# Mutational analysis of a nanobody designed against a Prochlorococcus marinus protein

A glycine in a β-strand, with no side chain to cover its backbone, marks the site studied here on a possible ferredoxin from Prochlorococcus marinus. All structures and binding outcomes below are computational predictions, not measurements.

Target sequence: MTTIRFIREGLDIQCKPGENLRELIIREKLQLYGLKGLLGNCNGAGQCSTCFVSIEGGNKNSLSPLTFVEEEKLKNRPENWRLACQTLIRSSALILTKPQSPPSNLDELKQISEYKKLPR

Starting nanobody (VHH): QVQLQESGGGLVQAGGSLKLSCTASGLTSSIDALGWFRQIARKKREFVASIELDSGDTNYLDSVKGRFIISRDDAKNTLYLQMNSLKPEDTAVYYCAARDRRGFYFRSEILHYWGQGTQVTVSS

Co-folded model of the target and the binder:
């Protein structure tokens, strides 16, 4: 059993290894896109750079390796950012949706989210 | 859409009692807990009590155990907080809150369903 903890939303979402992160977020009706991405996104093709997430915890193998598309689109972004549409889940992780617009209490949310242990 | 509305607040002398109500509408099967928080100005909302909807299990802040009783009337979709032996330090705005079943804590930082609050003032 693999769990993605979405720290902005305060939710644990159960999934299986190999699931696409964008599809998981949309299936669970979480807000993946900011206003720009809601007005126009590429349906997971990776061309529009609107499905940003950041990895905030887990191990280095919790998510699939960066894709070639991500290397291009994320070259000027923080190292822990991913494009959800290009990301497959491998094991449990902590994810921040819309890291381009971080919550004002992000540090507090991360502390709370790390206090309760994730399953493997 | 989940909506929560508190009532029953007011002014009471120390040692007195009040019963707060929270009317919930739009509750879905995705909601698994209800509870109460309180807030003194400029401080974080403090957990007071919660009830799990499926099990009926309750939890209380240590300082209110034995004085406060959380309960629920399913037929009226109403959550109650019976507050007895009130002390001046219980003075606060009291909020009703609800948790989505996917939530991993009953904490004010991650809960998204709140009422507007009702003032409780305990005079010495």
């Amino acid at each position: 059993m693999t769990t993605i903890r979405f720290i902005r939303e305060g939710l644990d979402i159960q999934c299986k290894p190999g699931e696409n992160l964008r599809e998981l977020i949309i299936r669970e009706k979480l807000q993946l896109y900011g206003l720009k991405g809601l007005l126009g996104n590429c349906n997971g093709a990776g061309q529009c750079s609107t499905c940003f997430v950041s990895i905030e915890g887990g191990n280095k193998n919790s998510l699939s390796p960066l894709t070639f598309v991500e290397e291009e689109k994320l070259k000027n972004r923080p190292e822990n950012w991913r494009l959800a549409c290009q990301t497959l889940i491998r094991s449990s992780a902590l994810i921040l949706t819309k890291p381009q617009s971080p919550p004002s209490n992000l540090d507090e949310l991360k502390q709370i989210s790390e206090y309760k242990k994730l399953p493997r | 859409q989940v909506q929560l509305q508190e009532s029953g607040g007011g002014l009471v002398q120390a040692g007195g009692s009040l019963k707060l109500s929270c009317t919930a509408s739009g509750l879905t099967s995705s909601i698994d807990a209800l509870g109460w928080f309180r807030q003194i100005a400029r401080k974080k909302r403090e957990f007071v009590a919660s009830i799990e909807l499926d099990s009926g299990d309750t939890n209380y802040l240590d300082s209110v155990k034995g004085r406060f009783i959380i309960s629920r009337d399913d037929a009226k979709n109403t959550l109650y907080l019976q507050m007895n032996s009130l002390k001046p330090e219980d003075t606060a705005v009291y909020y009703c809150a609800a948790r989505d079943r996917r939530g991993f804590y009953f904490r004010s930082e991650i809960l998204h369903y709140w009422g507007q609050g009702t003032q409780v003032t305990v005079s010495s």

Numbering is sequential along each chain, without an antibody scheme. Each candidate mutates the baseline, the best binder so far.

## 1. F104H and Y105L

In CDR3, F104 rests against target R5, G10, L11, D12 and S113, and its backbone hydrogen-bonds to K116. Binder Y105 touches target I112 and Y115. Compared with the baseline, the F104H/Y105L candidate is predicted to bind far worse. No reliable pose emerges. Shrinking both aromatic side chains may cost packing, but their effects cannot be separated.

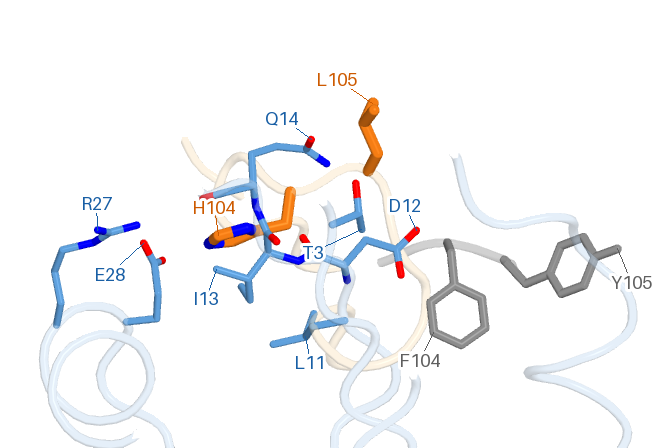
F104H and Y105L laid onto the baseline pose, with old side chains gray, new ones orange and target residues, including L11, D12 and E28, blue. In every panel, a dashed line is a polar contact in that particular model; a bond that most other predictions lack is treated as absent in the text.

## 2. F104Y and E109D

F104Y adds a hydroxyl to the ring lying over target G10 and L11. E109D shortens a CDR3 acid that touches target I112 and the similarly charged E108. The predicted effect on binding is negative. The model cannot place this candidate with confidence, so a poorly accommodated hydroxyl and reduced packing at binder position 109 both remain possible causes.

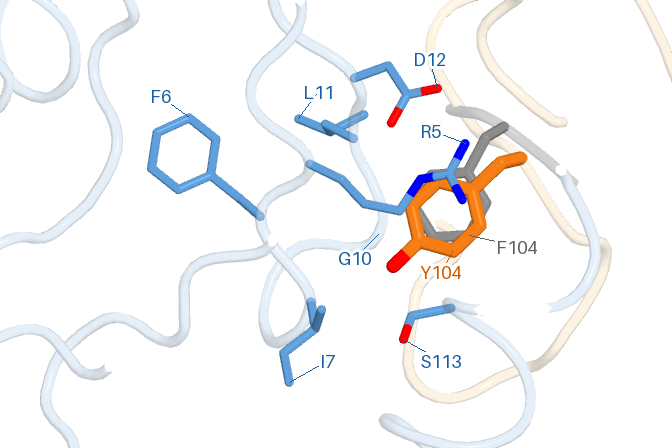
F104Y with target R5, G10, L11, D12 and S113.

## 3. R102L

CDR3 residue R102 touches target L11 and I13, pairs its backbone with that of D12, and holds E28 through a salt bridge and a hydrogen bond to its backbone. R102L makes predicted binding much weaker. The resulting pose is uncertain. Leucine could keep the backbone pairing and some packing, so losing the arginine's bonds to target E28 is the likely cause.

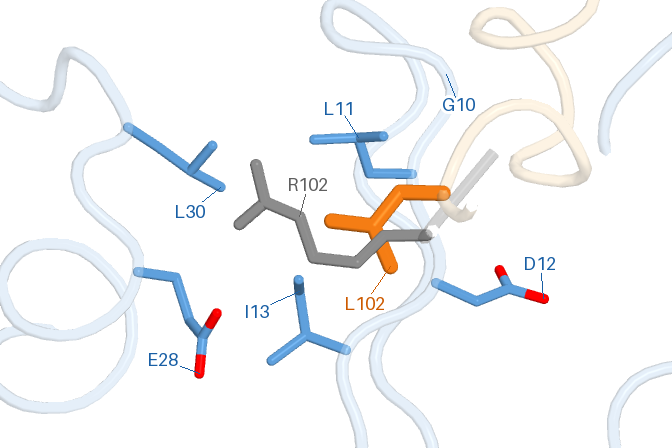
R102L laid onto the baseline pose, with target L11, D12, I13 and E28.

## 4. F106W

F106W enlarges a CDR3 aromatic residue that has no persistent target contact. Its computed binding is far worse than that of the baseline. No dependable complex is obtained, and the contacts do not explain the loss.

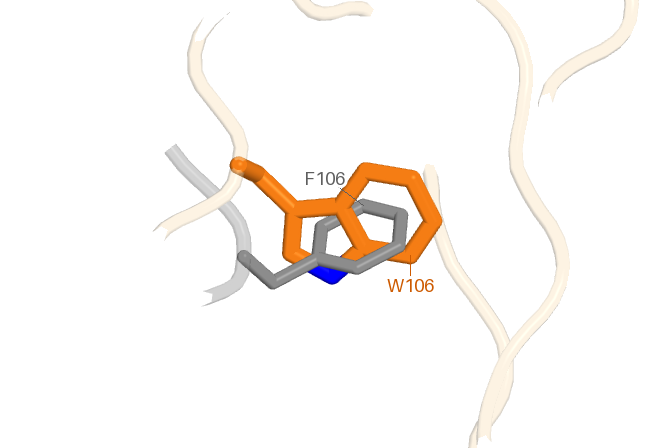
F106W, with no target residue near enough to draw.

## 5. R102I and F104L

These mutations put aliphatic side chains in place of the arginine paired with target E28 and the ring covering target G10 and L11. Their modelled effect on binding is strongly negative. The new contacts cannot be assigned. Loss of the salt bridge may be enough, as candidate 3 suggests, leaving the contribution of F104L unknown.

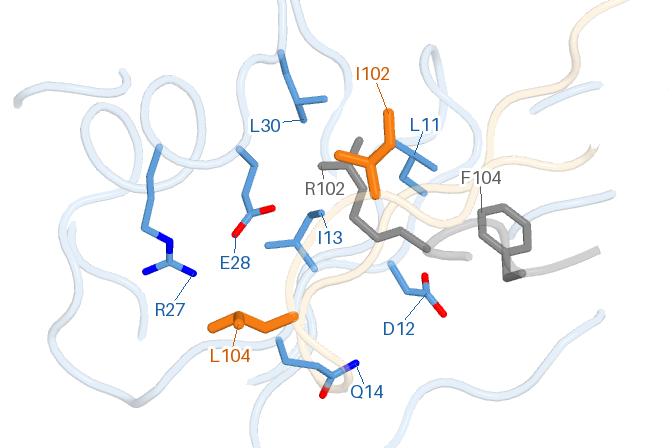
R102I and F104L laid onto the baseline pose, with target L11, D12, I13 and E28.

## 6. F104R and H112F

F104R puts a charge where the ring meets target R5 and L11. H112F replaces a CDR3 histidine that lies against target E9 and hydrogen-bonds to its backbone. Together they are expected to make binding much weaker. The binder's placement is unresolved. Repulsion from target R5 could contribute, as could phenylalanine's inability to supply the histidine's hydrogen bond.

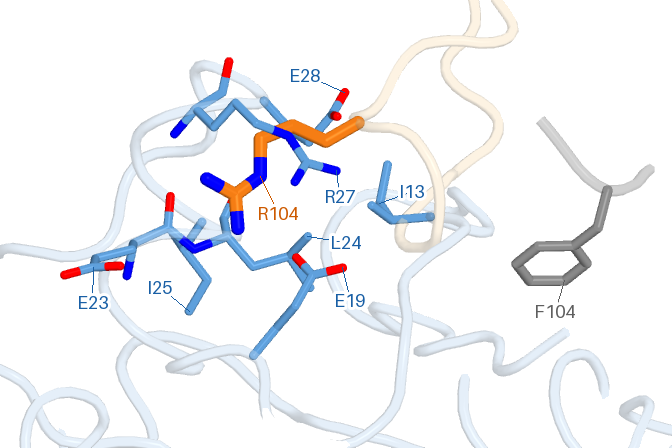
F104R laid onto the baseline pose, with target I13, L24, R27 and E28.

## 7. F104V and F106W

F104V exchanges the ring spanning target R5, G10, L11, D12 and S113 for a small branched side chain, while F106W alters a position without steady contact. Against the baseline, predicted binding is better, and both mutations are carried forward.

The pose shifts. V104 touches target R5, G10, L11 and S113 and forms a backbone-to-backbone hydrogen bond with G10, while W106 has no lasting contact. Binder D32 gains a salt bridge to target K116, and binder R99 settles against the same lysine. Binder K44 loses its salt bridge to target E108, and R102 its packing against target L11 and I13.

Since F106W alone is unfavorable, F104V makes the difference in this pair, although it is untested alone. Valine favors extended backbones, which may help it pair with the target strand.

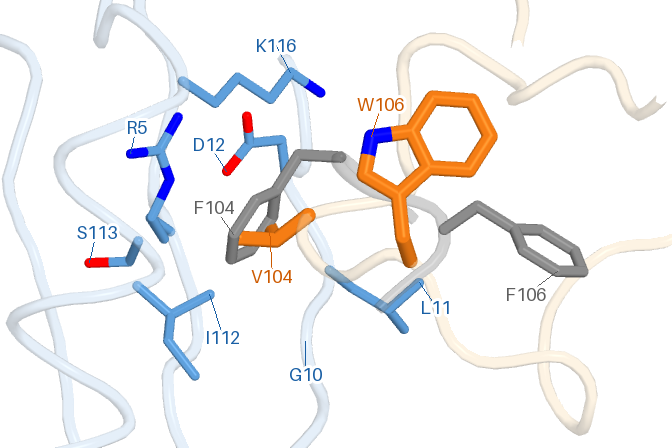
F104V and F106W with target R5, G10, L11, S113 and K116.

## 8. R101H and V104Q

In the new baseline, the backbone of CDR3 residue R101 hydrogen-bonds to target K116, and V104 lies along target G10 and L11. The predicted effect of R101H with V104Q is strongly negative. No trustworthy pose is found. The longer, polar glutamine may fit poorly in valine's place, though the histidine could also be responsible.

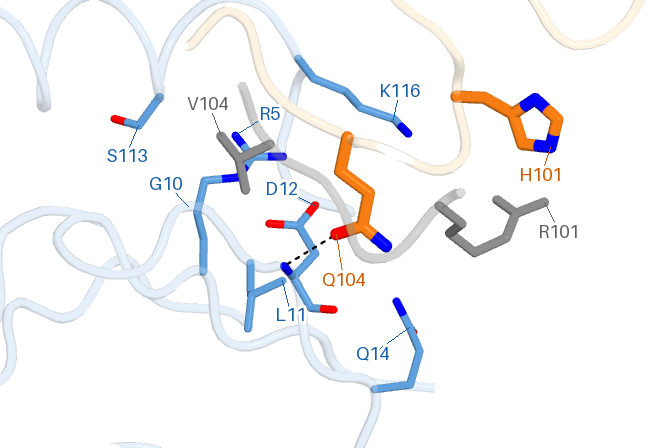
R101H and V104Q with target R5, G10, L11, S113 and K116.

## 9. R99E and Y105N

CDR3 residue R99 touches target K116 despite their like charges. Y105 now contacts target G10, L109, I112 and S113 and hydrogen-bonds to the I7 backbone. R99E with Y105N makes computed binding much weaker. The geometry of the complex is uncertain. An acid should suit a nearby lysine, so the lost aromatic packing is a plausible cause, but neither mutation is isolated.

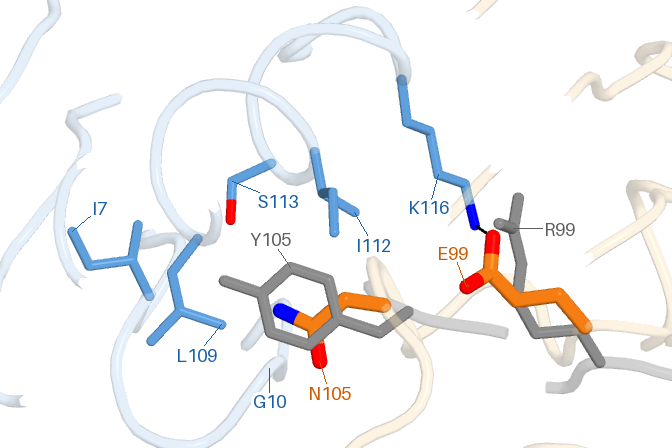
R99E and Y105N with target I7, L109, I112 and K116.

## 10. R102N and Y105L

R102N replaces the arginine bonded to target D12 and E28, and Y105L the tyrosine between target I7 and the helix carrying L109 and I112. This candidate is predicted to bind far worse than the baseline. It yields no reliable pose. Asparagine cannot form the salt bridge and leucine lacks tyrosine's ring and hydroxyl, so both mutations may contribute.

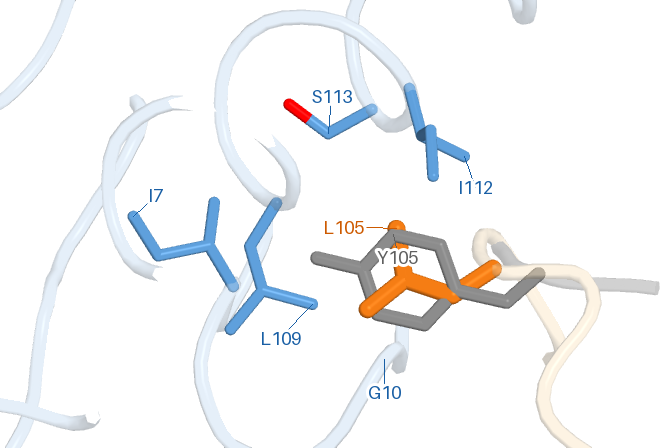
Y105L with target I7, G10, L109, I112 and S113.

## 11. S55D and G103R

S55 in CDR2 has no consistent target contact, while G103 in CDR3 hydrogen-bonds through its backbone to target K116. The modelled effect of S55D with G103R on binding is positive, and both join the baseline. D55 forms a salt bridge with target K117. R103 keeps the backbone bond and adds packing against target L11, presumably through its aliphatic stem. Either new contact could account for the gain.

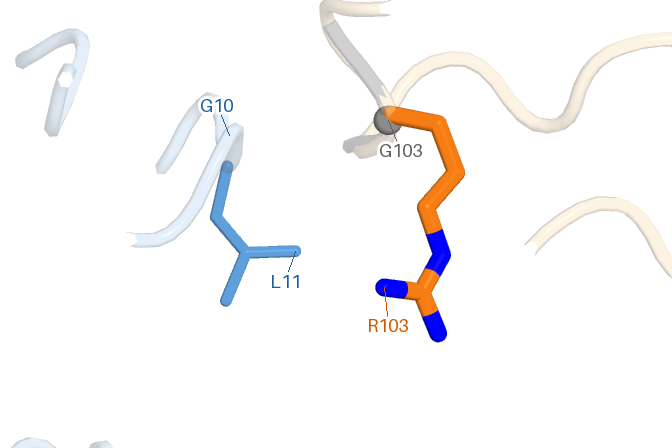
G103R with target G10 and L11.

## 12. I110D

CDR3 residue I110 touches target G10 in the starting design but has no regular contact in the baseline. I110D makes predicted binding stronger and is retained. D110 also lacks a steady partner, so direct contacts do not explain the improvement.

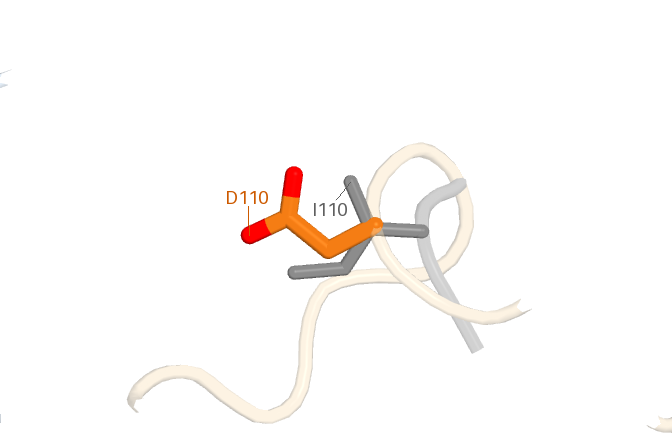
I110D, with no target residue close enough to show.

## 13. D57S

D57S removes a CDR2 charge that makes no sustained contact with the target. Computed binding is about equivalent to that of the baseline, which is kept. Serine gains no contact, consistent with a position outside the interface.

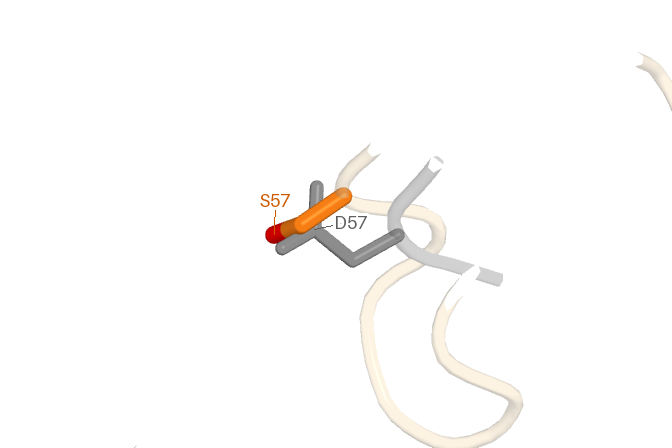
D57S, with no target residue within drawing range.

## 14. D32L and R99N

D32L removes the CDR1 acid paired with target K116, and R99N shortens the arginine resting against that lysine. Their predicted effect on binding is strongly negative.

Neither new residue holds a target contact, and the pose shifts. Binder R101 trades its bond to target K116 for packing against L11 and a salt bridge with E28, while binder R103 gains a hydrogen bond to the target E9 backbone. The salt bridges from binder D55 to target K117 and from binder R102 to target E28 disappear. Releasing the lysine loop probably costs more than the new contacts return, though neither mutation can be singled out.

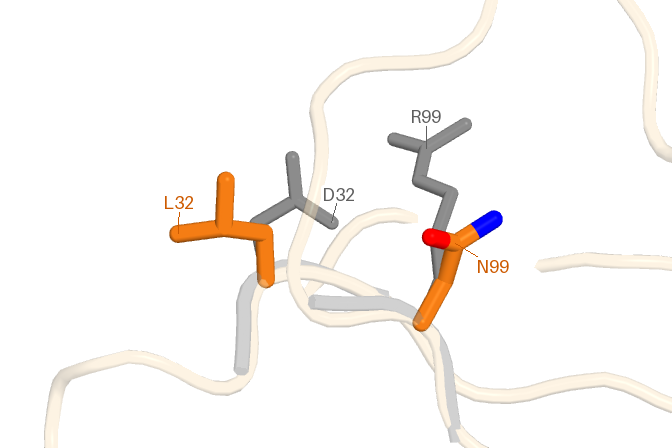
D32L and R99N with the old binder laid onto the new pose and no target residue near enough to draw.

## 15. D57S and H112K

Neither D57 nor H112 engages the target steadily in the baseline. D57S with H112K leaves expected binding about the same, and neither is adopted. The replacements also lack steady contacts, which probably explains the tolerance.

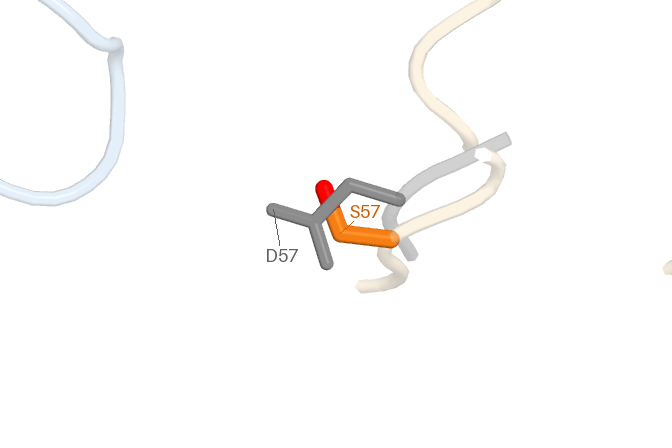
D57S, with no target residue close enough to appear.

## Final design and interface preferences

The best design is candidate 12, carrying S55D, G103R, F104V, F106W and I110D. It is predicted to bind far better than the starting nanobody, and its interface is modelled with confidence.

Final sequence: QVQLQESGGGLVQAGGSLKLSCTASGLTSSIDALGWFRQIARKKREFVASIELDDGDTNYLDSVKGRFIISRDDAKNTLYLQMNSLKPEDTAVYYCAARDRRRVYWRSEDLHYWGQGTQVTVSS

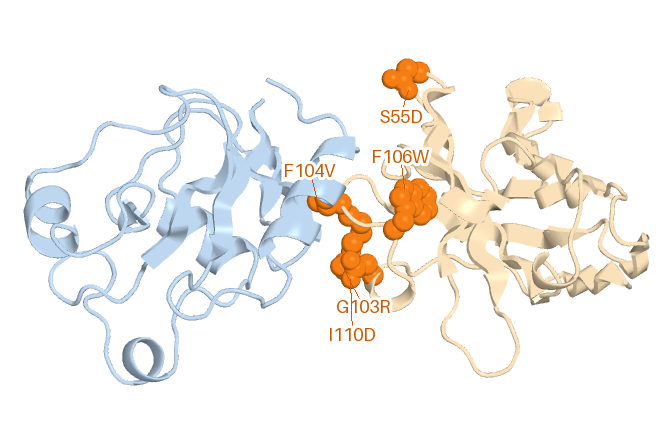
The final complex, with the target pale blue, the binder pale orange and side chains that differ from the start as orange spheres.

The predictions favor a CDR3 that pairs its backbone with the target strand at G10 and D12. Its preferred side chains are arginine at 102 to reach target E28, a compact valine at 104, and tyrosine at 105 to link the target I7 backbone with the neighboring helix. Beside this core, they favor acids at binder positions 32 and 55 facing target K116 and K117. The backbones of binder R101 and R103 also hold K116, and the R103 side chain covers target L11.

Several of these preferences rest on paired mutations, and the contacts explain neither the benefit of binder D110 nor the role of W106. Binder positions 57 and 112 tolerate the substitutions tried in the final pose. The predictions argue against uncharged residues at 102, polar or charged replacements at 104, loss of the ring at 105, W106 alongside F104, and removal of the side chains that meet the target's lysine loop.